# Mutating a nanobody against bacterial glutamine--fructose-6-phosphate aminotransferase

The target is bacterial glutamine--fructose-6-phosphate aminotransferase [isomerizing]: MYNSVAELRYIKDVLGLADKIKNLSKIYTYARNFLYLGRGYNYPTALEGALKLKEISYIHAEGYPAAEMKHGPIALVDSEMPTVVIAPTDSLYDKIISNVRQVKARGGTVVAIITKGNDAMKDIADHCLEVPDVPECLTPLVVSVPLQLLAYYIAINKDRNVDQPRNLAKSVTVE

The starting nanobody, numbered sequentially along its chain, is: QVQLQESGGGLVQAGGSLRLSCAASGNISDINFLGWYRQAPGKEREFVAAILLGVVLDYADSVKGRFTISRDNAKNTVYLQMNSLKPEDTAVYYCASDVRKYWGQGTQVTVSS

In silico complex, binder last:
């Protein structure tokens, strides 16, 4: 799966986000719902991210094509539903920025995965995770790592809390 | 489709050290995340440590500073170096992949006082 030296270097670079993602995961450990958005190439990757979170944390998570967001999920967005947005610098970047503005207008919280050096999203999203600029065919590789890390850290946090009965009071305080 | 084989358990005196190994094989995407859990008699399984492709993700608070997780990516083998062992570390230690999706058979660690 990760067969070239260049692919391994990109993965190691992205794994440098692990501490930041660990901290983000604490904020969202008890979120009841997540929305994952992507356009074009990034929509299948958004689906995979949402599926991983559901599988290992039992949080309701939906991947959705960002182009069709106003026909459904935008109505459900509120301050308690974090939205993960896959937004590398590509030909659809201005359109994905528009989708993020729509989420923010509804009071939603946005965690954006962006290409390093692209500051436009930083003014809009609540949190940005910066991945290296890579050839377009490798975008799924570098985007998938932060998505998996987020799901893994949330699952680990829930495992700790399940194994510590006193921590059930913490899970009740999600409200 | 994933096989996890733990080894290295045994009996050790308090204050001693032990190194556990877990050899992983099968679908590569399912063995990128490897971790250690443990289960003491009469208790539920608890998280110990996790690693993703050689990057340590986390340790349980009770083992921080005493246990070290590491991984040899070429061999798909994860290790747990356990130092300064205490009787409360006595448990069956399980290797797991993809968080809790696949489990090994477990290896017994007994720490005597």
């Amino acid at each position: 799966m990760y067969n070239s030296v260049a692919e391994l270097r990109y993965i190691k670079d992205v794994l440098g986000l692990a501490d930041k993602i660990k901290n983000l995961s604490k904020i969202y450990t008890y979120a009841r719902n997540f929305l994952y958005l992507g356009r074009g190439y990034n929509y299948p990757t958004a689906l995979e991210g949402a599926l991983k979170l559901k599988e290992i944390s039992y949080i309701h998570a939906e991947g959705y094509p960002a182009a069709e967001m106003k026909h459904g999920p935008i109505a459900l967005v509120d301050s308690e539903m974090p939205t993960v947005v896959i937004a590398p610098t590509d030909s659809l970047y201005d359109k994905i920025i528009s989708n993020v503005r729509q989420v923010k207008a509804r009071g939603g919280t946005v965690v954006a995965i962006i290409t390093k050096g692209n500051d436009a999203m930083k003014d809009i999203a609540d949190h940005c995770l910066e991945v290296p600029d890579v050839p377009e065919c490798l975008t799924p590789l570098v985007v998938s790592v932060p998505l998996q890390l987020l799901a893994y850290y949330i699952a680990i946090n829930k495992d700790r809390n399940v194994d510590q009965p006193r921590n059930l009071a913490k899970s009740v305080t999600v409200e | 489709q994933v096989q996890l084989q733990e080894s290295g358990g045994g009996l050790v005196q308090a204050g001693g050290s032990l190194r556990l190994s877990c050899a992983a094989s099968g679908n590569i995407s399912d063995i990128n995340f490897l971790g250690w859990y443990r289960q003491a008699p009469g208790k539920e399984r608890e998280f110990v440590a996790a690693i993703l492709l050689g990057v340590v993700l986390d340790y349980a608070d009770s083992v921080k500073g005493r246990f070290t997780i590491s991984r040899d990516n070429a061999k798909n083998t994860v290790y747990l170096q356990m130092n300064s062992l205490k009787p409360e570390d006595t448990a069956v230690y399980y290797c797991a992949s993809d968080v809790r999706k696949y489990w090994g058979q477990g290896t017994q660690v007994t720490v005597s006082s």

All structures and binding effects here are model predictions, so experiments might tell a different story.

## p.Ala50Pro

Problem: The binder's Ala50, in CDR2, only grazes target Ile156. What happens with proline here?

Solution: Predicted binding is reduced, and the starting design remains the template. The variant has no reliable pose to explain this, though proline may strain the local backbone.

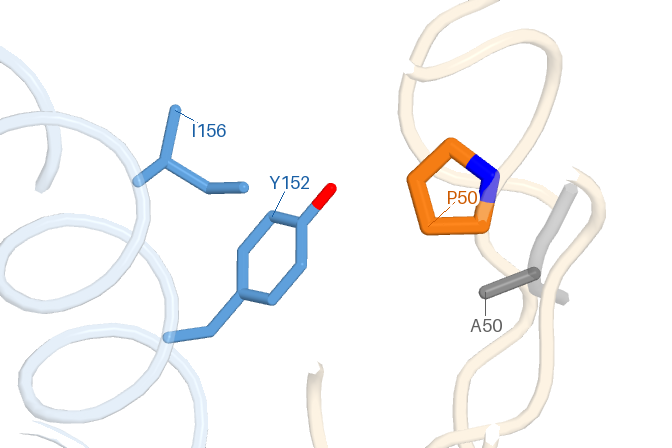
p.Ala50Pro, with the old side chain in gray, the new one in orange, and target Tyr152 and Ile156 in blue. Throughout, dashed lines are the polar contacts of just the one model drawn; only those that persist from model to model count as bonds in the text.

## p.Asn32Val

Problem: Asn32, in CDR1, makes marginal contact with target Tyr2. How does hydrophobic valine compare?

Solution: The variant scores below the template and is dropped. Its placement is uncertain, so contacts cannot tell us why.

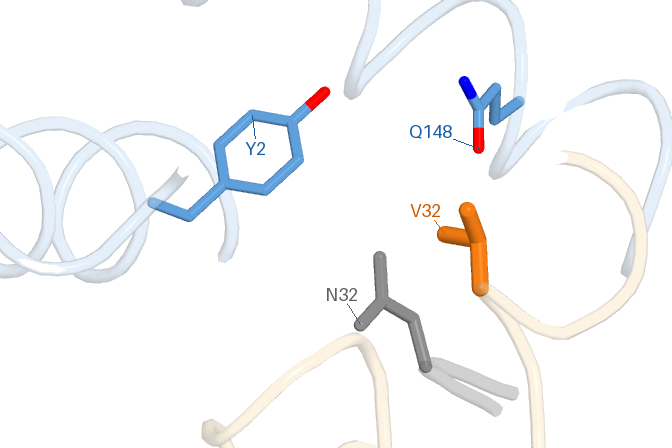
p.Asn32Val with target Tyr2 and Gln148.

## p.Val55Phe + p.Tyr59Asp

Problem: In CDR2, Val55 rests against target Leu15, and the backbone of Tyr59 hydrogen-bonds to target Arg160. What do a bulkier hydrophobe and an acid do here?

Solution: The pair is predicted to be harmful, and the template stays. No dependable pose emerges, and this variant cannot separate the two mutations.

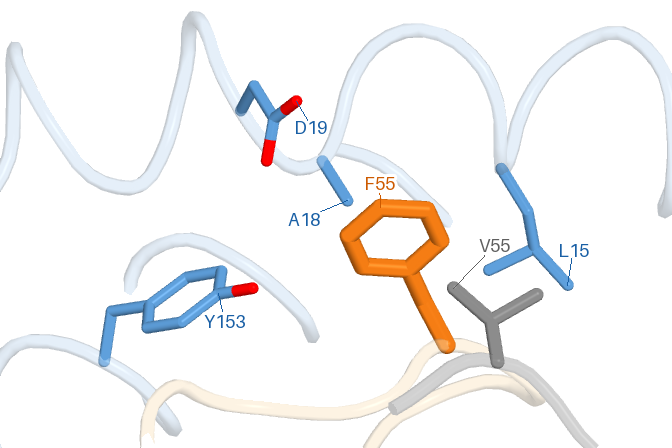
p.Val55Phe, laid onto the template's pose, with target Leu15, Ala18, Asp19 and Tyr153.

## p.Val99Pro

Problem: Val99, in CDR3, lies against target Ile56, Tyr152 and Ala155. How does the loop respond to proline?

Solution: Predicted affinity increases, and this variant becomes the template. Pro99 keeps the contacts with target Tyr152 and Ala155 but gives up Ile56. Binder Tyr37 now leans on target Asp159, while binder Arg100 moves its packing from that residue to target Tyr58. Proline may help by holding the loop in a suitable shape.

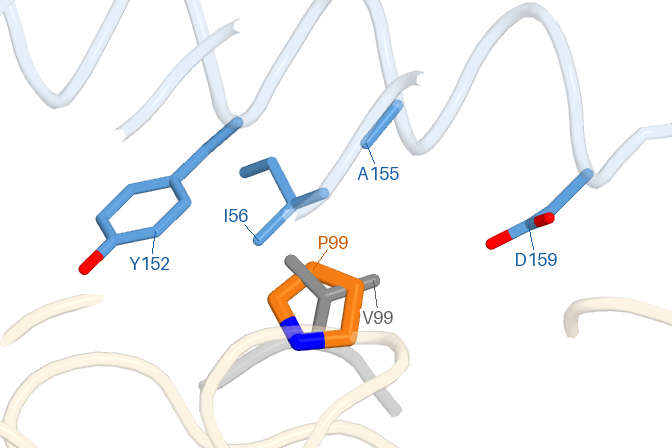
p.Val99Pro with target Ile56, Tyr152, Ala155 and Asp159.

## p.Asn32Ser + p.Asp98Glu

Problem: CDR1's Asn32 now brushes target Gln148, and CDR3's Asp98 hydrogen-bonds to target Tyr152. What follows from shortening the first and lengthening the second?

Solution: Predicted binding is greatly improved, and both mutations join the template. Ser32 has no consistent partner, while Glu98 keeps the hydrogen bond and forms a salt bridge with target Lys52. Binder Phe47 gains a backbone hydrogen bond with target Asp159 as binder Tyr37 loses its hydrogen bond there. The longer acid may reach the lysine more easily, but neither mutation can take sole credit.

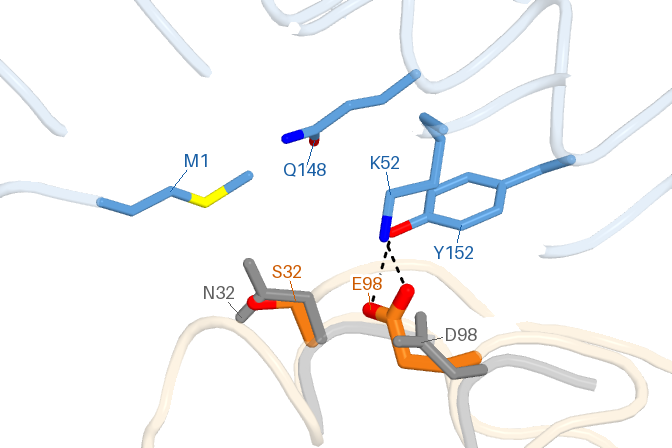
p.Asn32Ser + p.Asp98Glu with target Met1, Lys52, Gln148 and Tyr152.

## p.Leu52Ile + p.Arg100Ser

Problem: CDR2's Leu52 touches target Leu15, Leu149 and Tyr152, while CDR3's Arg100 lies along target Tyr58, Lys158 and Asp159. How do isoleucine and serine fare in their place?

Solution: Predicted affinity decreases sharply, and neither is kept. The variant cannot be placed with confidence. Altered branching at position 52 or the loss of a long, charged side chain at 100 could be responsible.

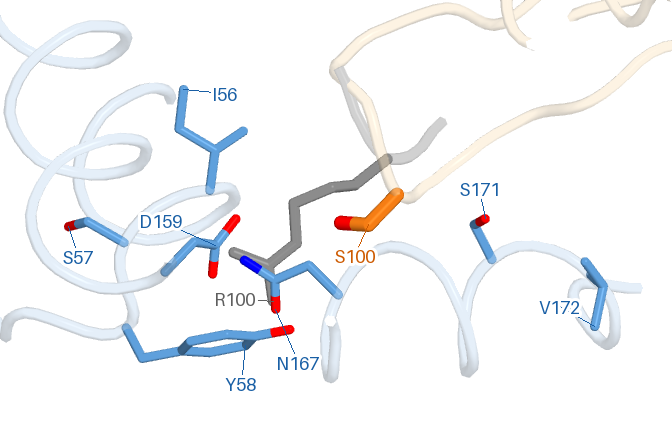
p.Arg100Ser with target residues including Ile56, Tyr58 and Asp159.

## p.Asp58Glu

Problem: Asp58, in CDR2, sits against target Lys22 and forms salt bridges with both it and target Arg160. Does one more methylene matter?

Solution: The variant scores above the template and replaces it. Glu58 retains those contacts and also reaches target Tyr153. The pose shifts: binder Ser32 hydrogen-bonds to target Tyr152, binder Leu52 trades target Leu15 for Tyr153 and Ile156, and binder Leu57 leaves target Tyr153. The extra length probably lets the binder resettle without breaking its charge pairs.

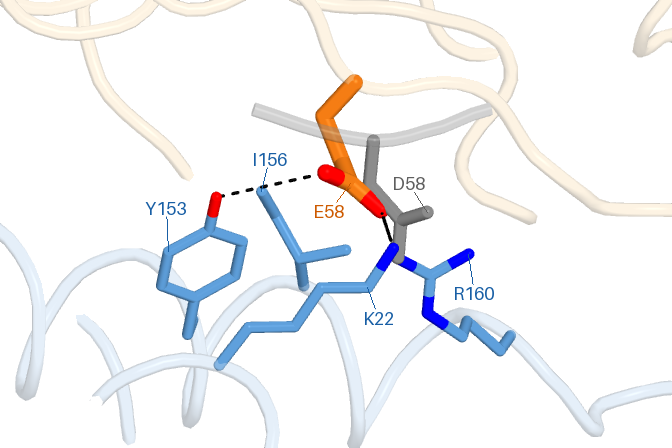
p.Asp58Glu with target Lys22, Tyr153, Ile156 and Arg160.

## p.Leu53Glu

Problem: Leu53, in CDR2, sits among target Leu15, Val145, Gln148 and Leu149. What does a negative charge do there?

Solution: It is predicted to be very harmful, so leucine stays. Glu53 merely skims target Tyr2, and the binder moves, regaining some earlier contacts while losing others. The likely cause is that a mostly hydrophobic patch cannot repay the cost of stripping water from a carboxylate.

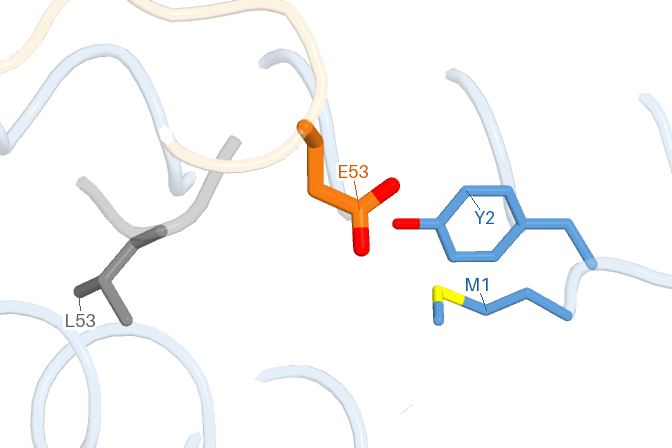
p.Leu53Glu, with the old binder laid onto the new pose, beside target Met1 and Tyr2.

## p.Phe33Leu

Problem: Phe33, in CDR1, contacts target Tyr152 and Ile156. How does a smaller, nonaromatic hydrophobe compare?

Solution: Predicted binding is strongly reduced, and the template stands. Leu33 reaches only target Tyr152, the pose changes, and binder Phe47 lets go of target Asp159. Binder Glu44 also ends up near a like charge, target Asp163. A broad ring seems necessary to span both target helix residues.

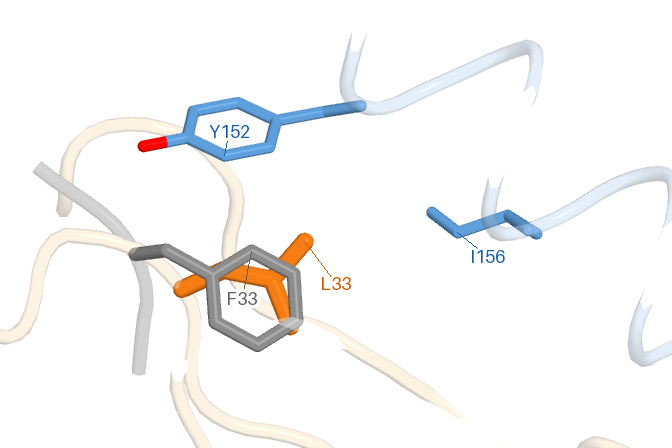
p.Phe33Leu with target Tyr152 and Ile156.

## p.Ser32Asp

Problem: Binder Ser32 touches target Tyr152 and hydrogen-bonds to it. What changes with aspartate?

Solution: Predicted binding is essentially unchanged, and serine is retained. Asp32 still rests on target Tyr152 but hydrogen-bonds to target Gln148 instead, apparently an even trade.

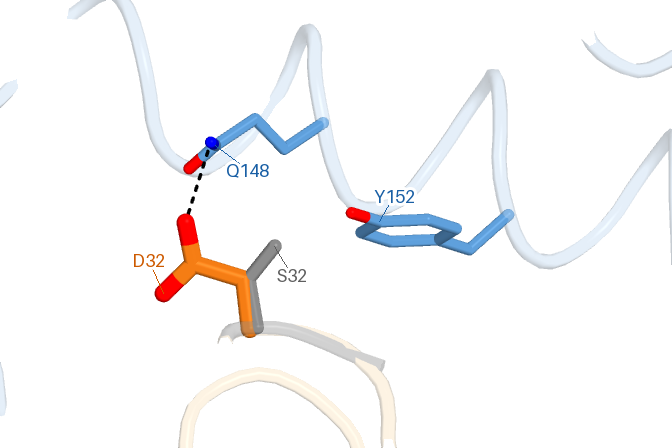
p.Ser32Asp with target Gln148 and Tyr152.

## p.Leu52Phe + p.Lys101Asn

Problem: Binder Leu52 nestles among target Leu149, Tyr152, Tyr153 and Ile156, and CDR3's Lys101 forms a salt bridge with target Glu55. What do a ring and a neutral amide bring?

Solution: This variant scores far below the template and is discarded. In a shifted pose, Phe52 lies on target Leu15, Val145 and Gln148, while Asn101 hardly reaches target Glu55 and Ile56. A poorly fitting ring, the missing salt bridge or both may explain the drop.

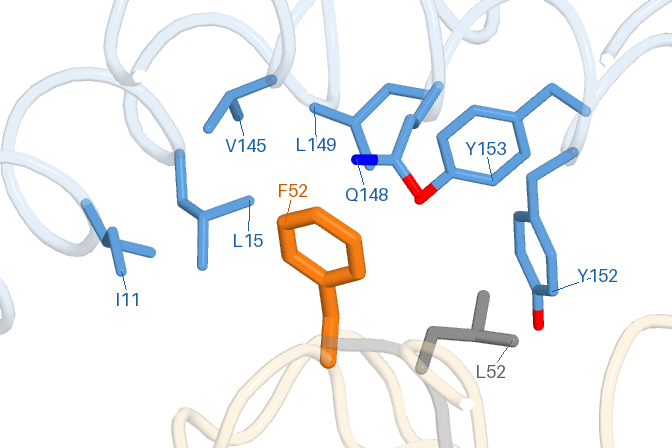
p.Leu52Phe with target residues including Leu15, Val145, Gln148 and Tyr152.

## p.Pro99Met + p.Arg100Ser

Problem: Binder Pro99 now touches target Ile56, Tyr152 and Ala155. Binder Arg100 lies on target Ile56 and Tyr58, hydrogen-bonds to the former's backbone and pairs with target Asp159. How do methionine and serine perform?

Solution: Predicted affinity decreases steeply, so the template is kept. Met99 has the same partners as proline, but Ser100 makes no lasting contact, and binder Lys101 loses its salt bridge to target Glu55. The contacts point to the missing arginine, although a more flexible loop could contribute.

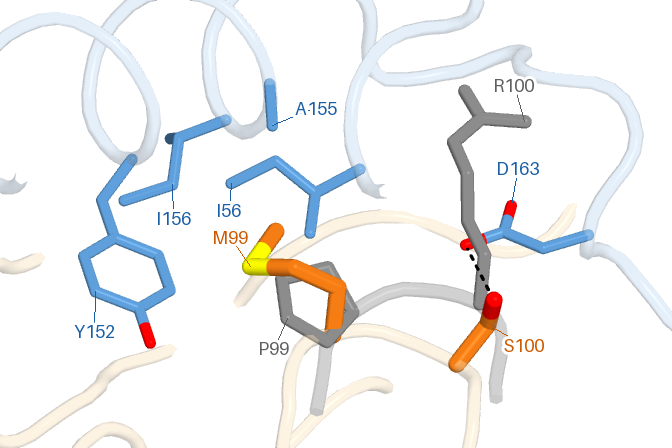
p.Pro99Met + p.Arg100Ser, with the old binder laid onto the new pose, near target Ile56, Tyr152 and Ala155.

## p.Val56Tyr + p.Glu58Tyr

Problem: In CDR2, Val56 touches target Ala18, while Glu58 contacts target Tyr153 and pairs with target Lys22 and Arg160. What is the effect of two tyrosines?

Solution: Together they are predicted to be very harmful and are not adopted. There is no trustworthy pose to inspect. Tyrosine cannot replace the acid's salt bridges, and the added bulk may crowd the interface.

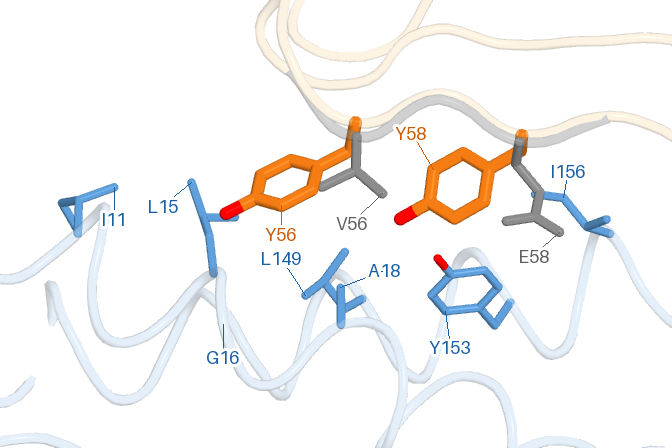
p.Val56Tyr + p.Glu58Tyr, laid onto the template's pose, with target residues including Leu15, Ala18 and Tyr153.

## p.Tyr59Asp

Problem: Binder Tyr59 hydrogen-bonds to target Arg160 through its backbone. What does aspartate do here on its own?

Solution: Predicted binding is greatly reduced, and tyrosine stays. Asp59 touches target Arg160 but neither keeps the hydrogen bond nor forms a salt bridge. Binder Ser32 and Phe47 lose their hydrogen bonds to the target too. Tyrosine may support the local backbone arrangement, which would let a side chain matter even where the backbone makes the contact.

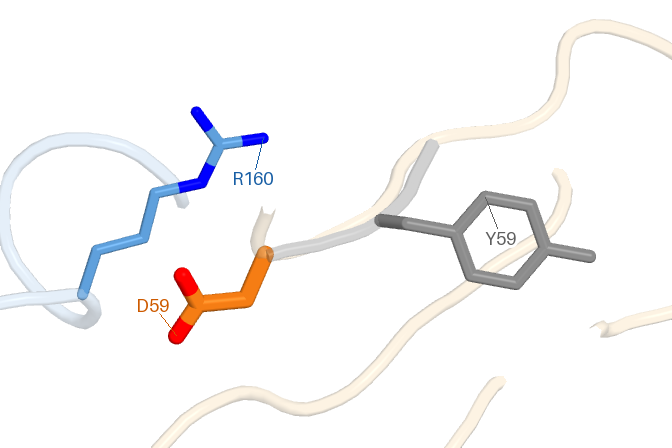
p.Tyr59Asp with target Arg160.

## p.Ser32Asp + p.Leu53Met

Problem: Binder Ser32 hydrogen-bonds to target Tyr152, and binder Leu53 covers target Leu15, Val145, Gln148 and Leu149. How do aspartate and methionine do together?

Solution: The variant scores about level with the template, which remains in place. Asp32 touches target Tyr152 without the hydrogen bond, and Met53 covers leucine's patch plus target Tyr152. Unlike glutamate, methionine presumably preserves the hydrophobic character this patch needs.

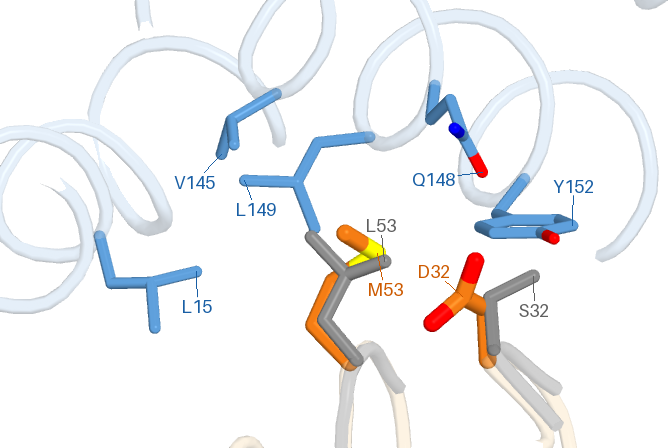
p.Ser32Asp + p.Leu53Met with target Leu15, Val145, Gln148, Leu149 and Tyr152.

## p.Phe33Leu + p.Arg100Asn

Problem: Binder Phe33 spans target Tyr152 and Ile156, while binder Arg100 engages target Ile56, Tyr58 and Asp159. What happens when leucine at 33 is combined with asparagine at 100?

Solution: Predicted affinity decreases greatly, and neither mutation is carried forward. The pose moves, and Leu33 again misses target Ile156. Asn100 keeps the hydrogen bond to target Ile56 and the contact with target Tyr58, but not the salt bridge. Since leucine alone is already very costly, asparagine's share is unclear.

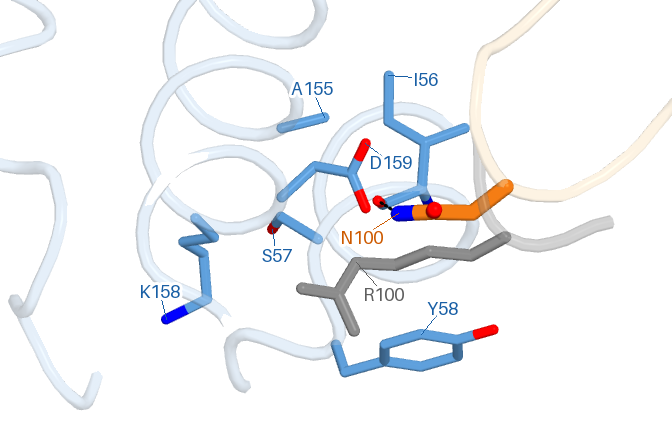
p.Arg100Asn with target residues including Ile56, Tyr58 and Asp159.

## p.Phe33Tyr

Problem: The ring of binder Phe33 lies on target Tyr152 and Ile156. Does adding a hydroxyl make a difference?

Solution: The mutation is predicted to be harmless but brings no clear gain, so it is not kept. Tyr33 holds both contacts, suggesting that the aromatic ring is what counts.

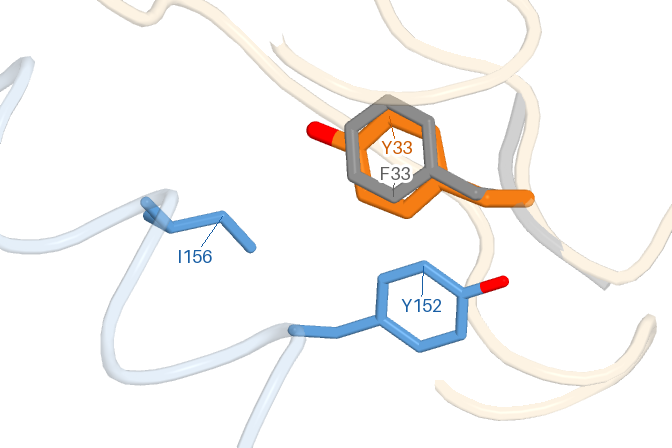
p.Phe33Tyr with target Tyr152 and Ile156.

## What this target wants from a binder

The best design carries p.Asn32Ser + p.Asp58Glu + p.Asp98Glu + p.Val99Pro. Its predicted binding is greatly improved over the start, and its interface is modelled with confidence.

Its sequence is: QVQLQESGGGLVQAGGSLRLSCAASGNISDISFLGWYRQAPGKEREFVAAILLGVVLEYADSVKGRFTISRDNAKNTVYLQMNSLKPEDTAVYYCASEPRKYWGQGTQVTVSS

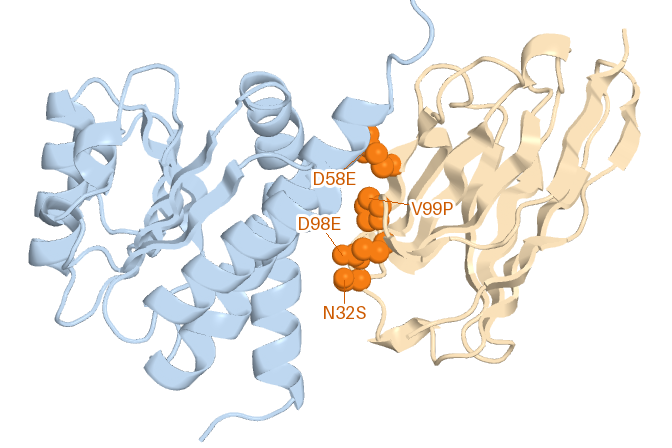
The final complex, with the target in pale blue, the binder in pale orange and the mutated side chains as orange spheres.

The predictions favor a hydrophobic core against the target helix bearing Leu149, Tyr152, Tyr153 and Ile156. On the binder, that means phenylalanine or tyrosine at 33, leucine at 52, leucine or methionine at 53 and proline at 99, alongside framework Phe47.

Around the core, they favor long, complementary charges: binder Glu58 for target Lys22 and Arg160, binder Glu98 for target Lys52, binder Arg100 for target Asp159 and binder Lys101 for target Glu55. Of these, only Glu58 is tested in isolation. Binder position 32 accepts a small polar residue, either serine or aspartate.

The predictions argue against an acid at binder position 53 or 59, leucine at 33, valine at 32 and proline at 50. Every variant that replaces binder Leu52 or Arg100, or removes the charge at 58 or 101, also scores far lower, though always in company with another mutation.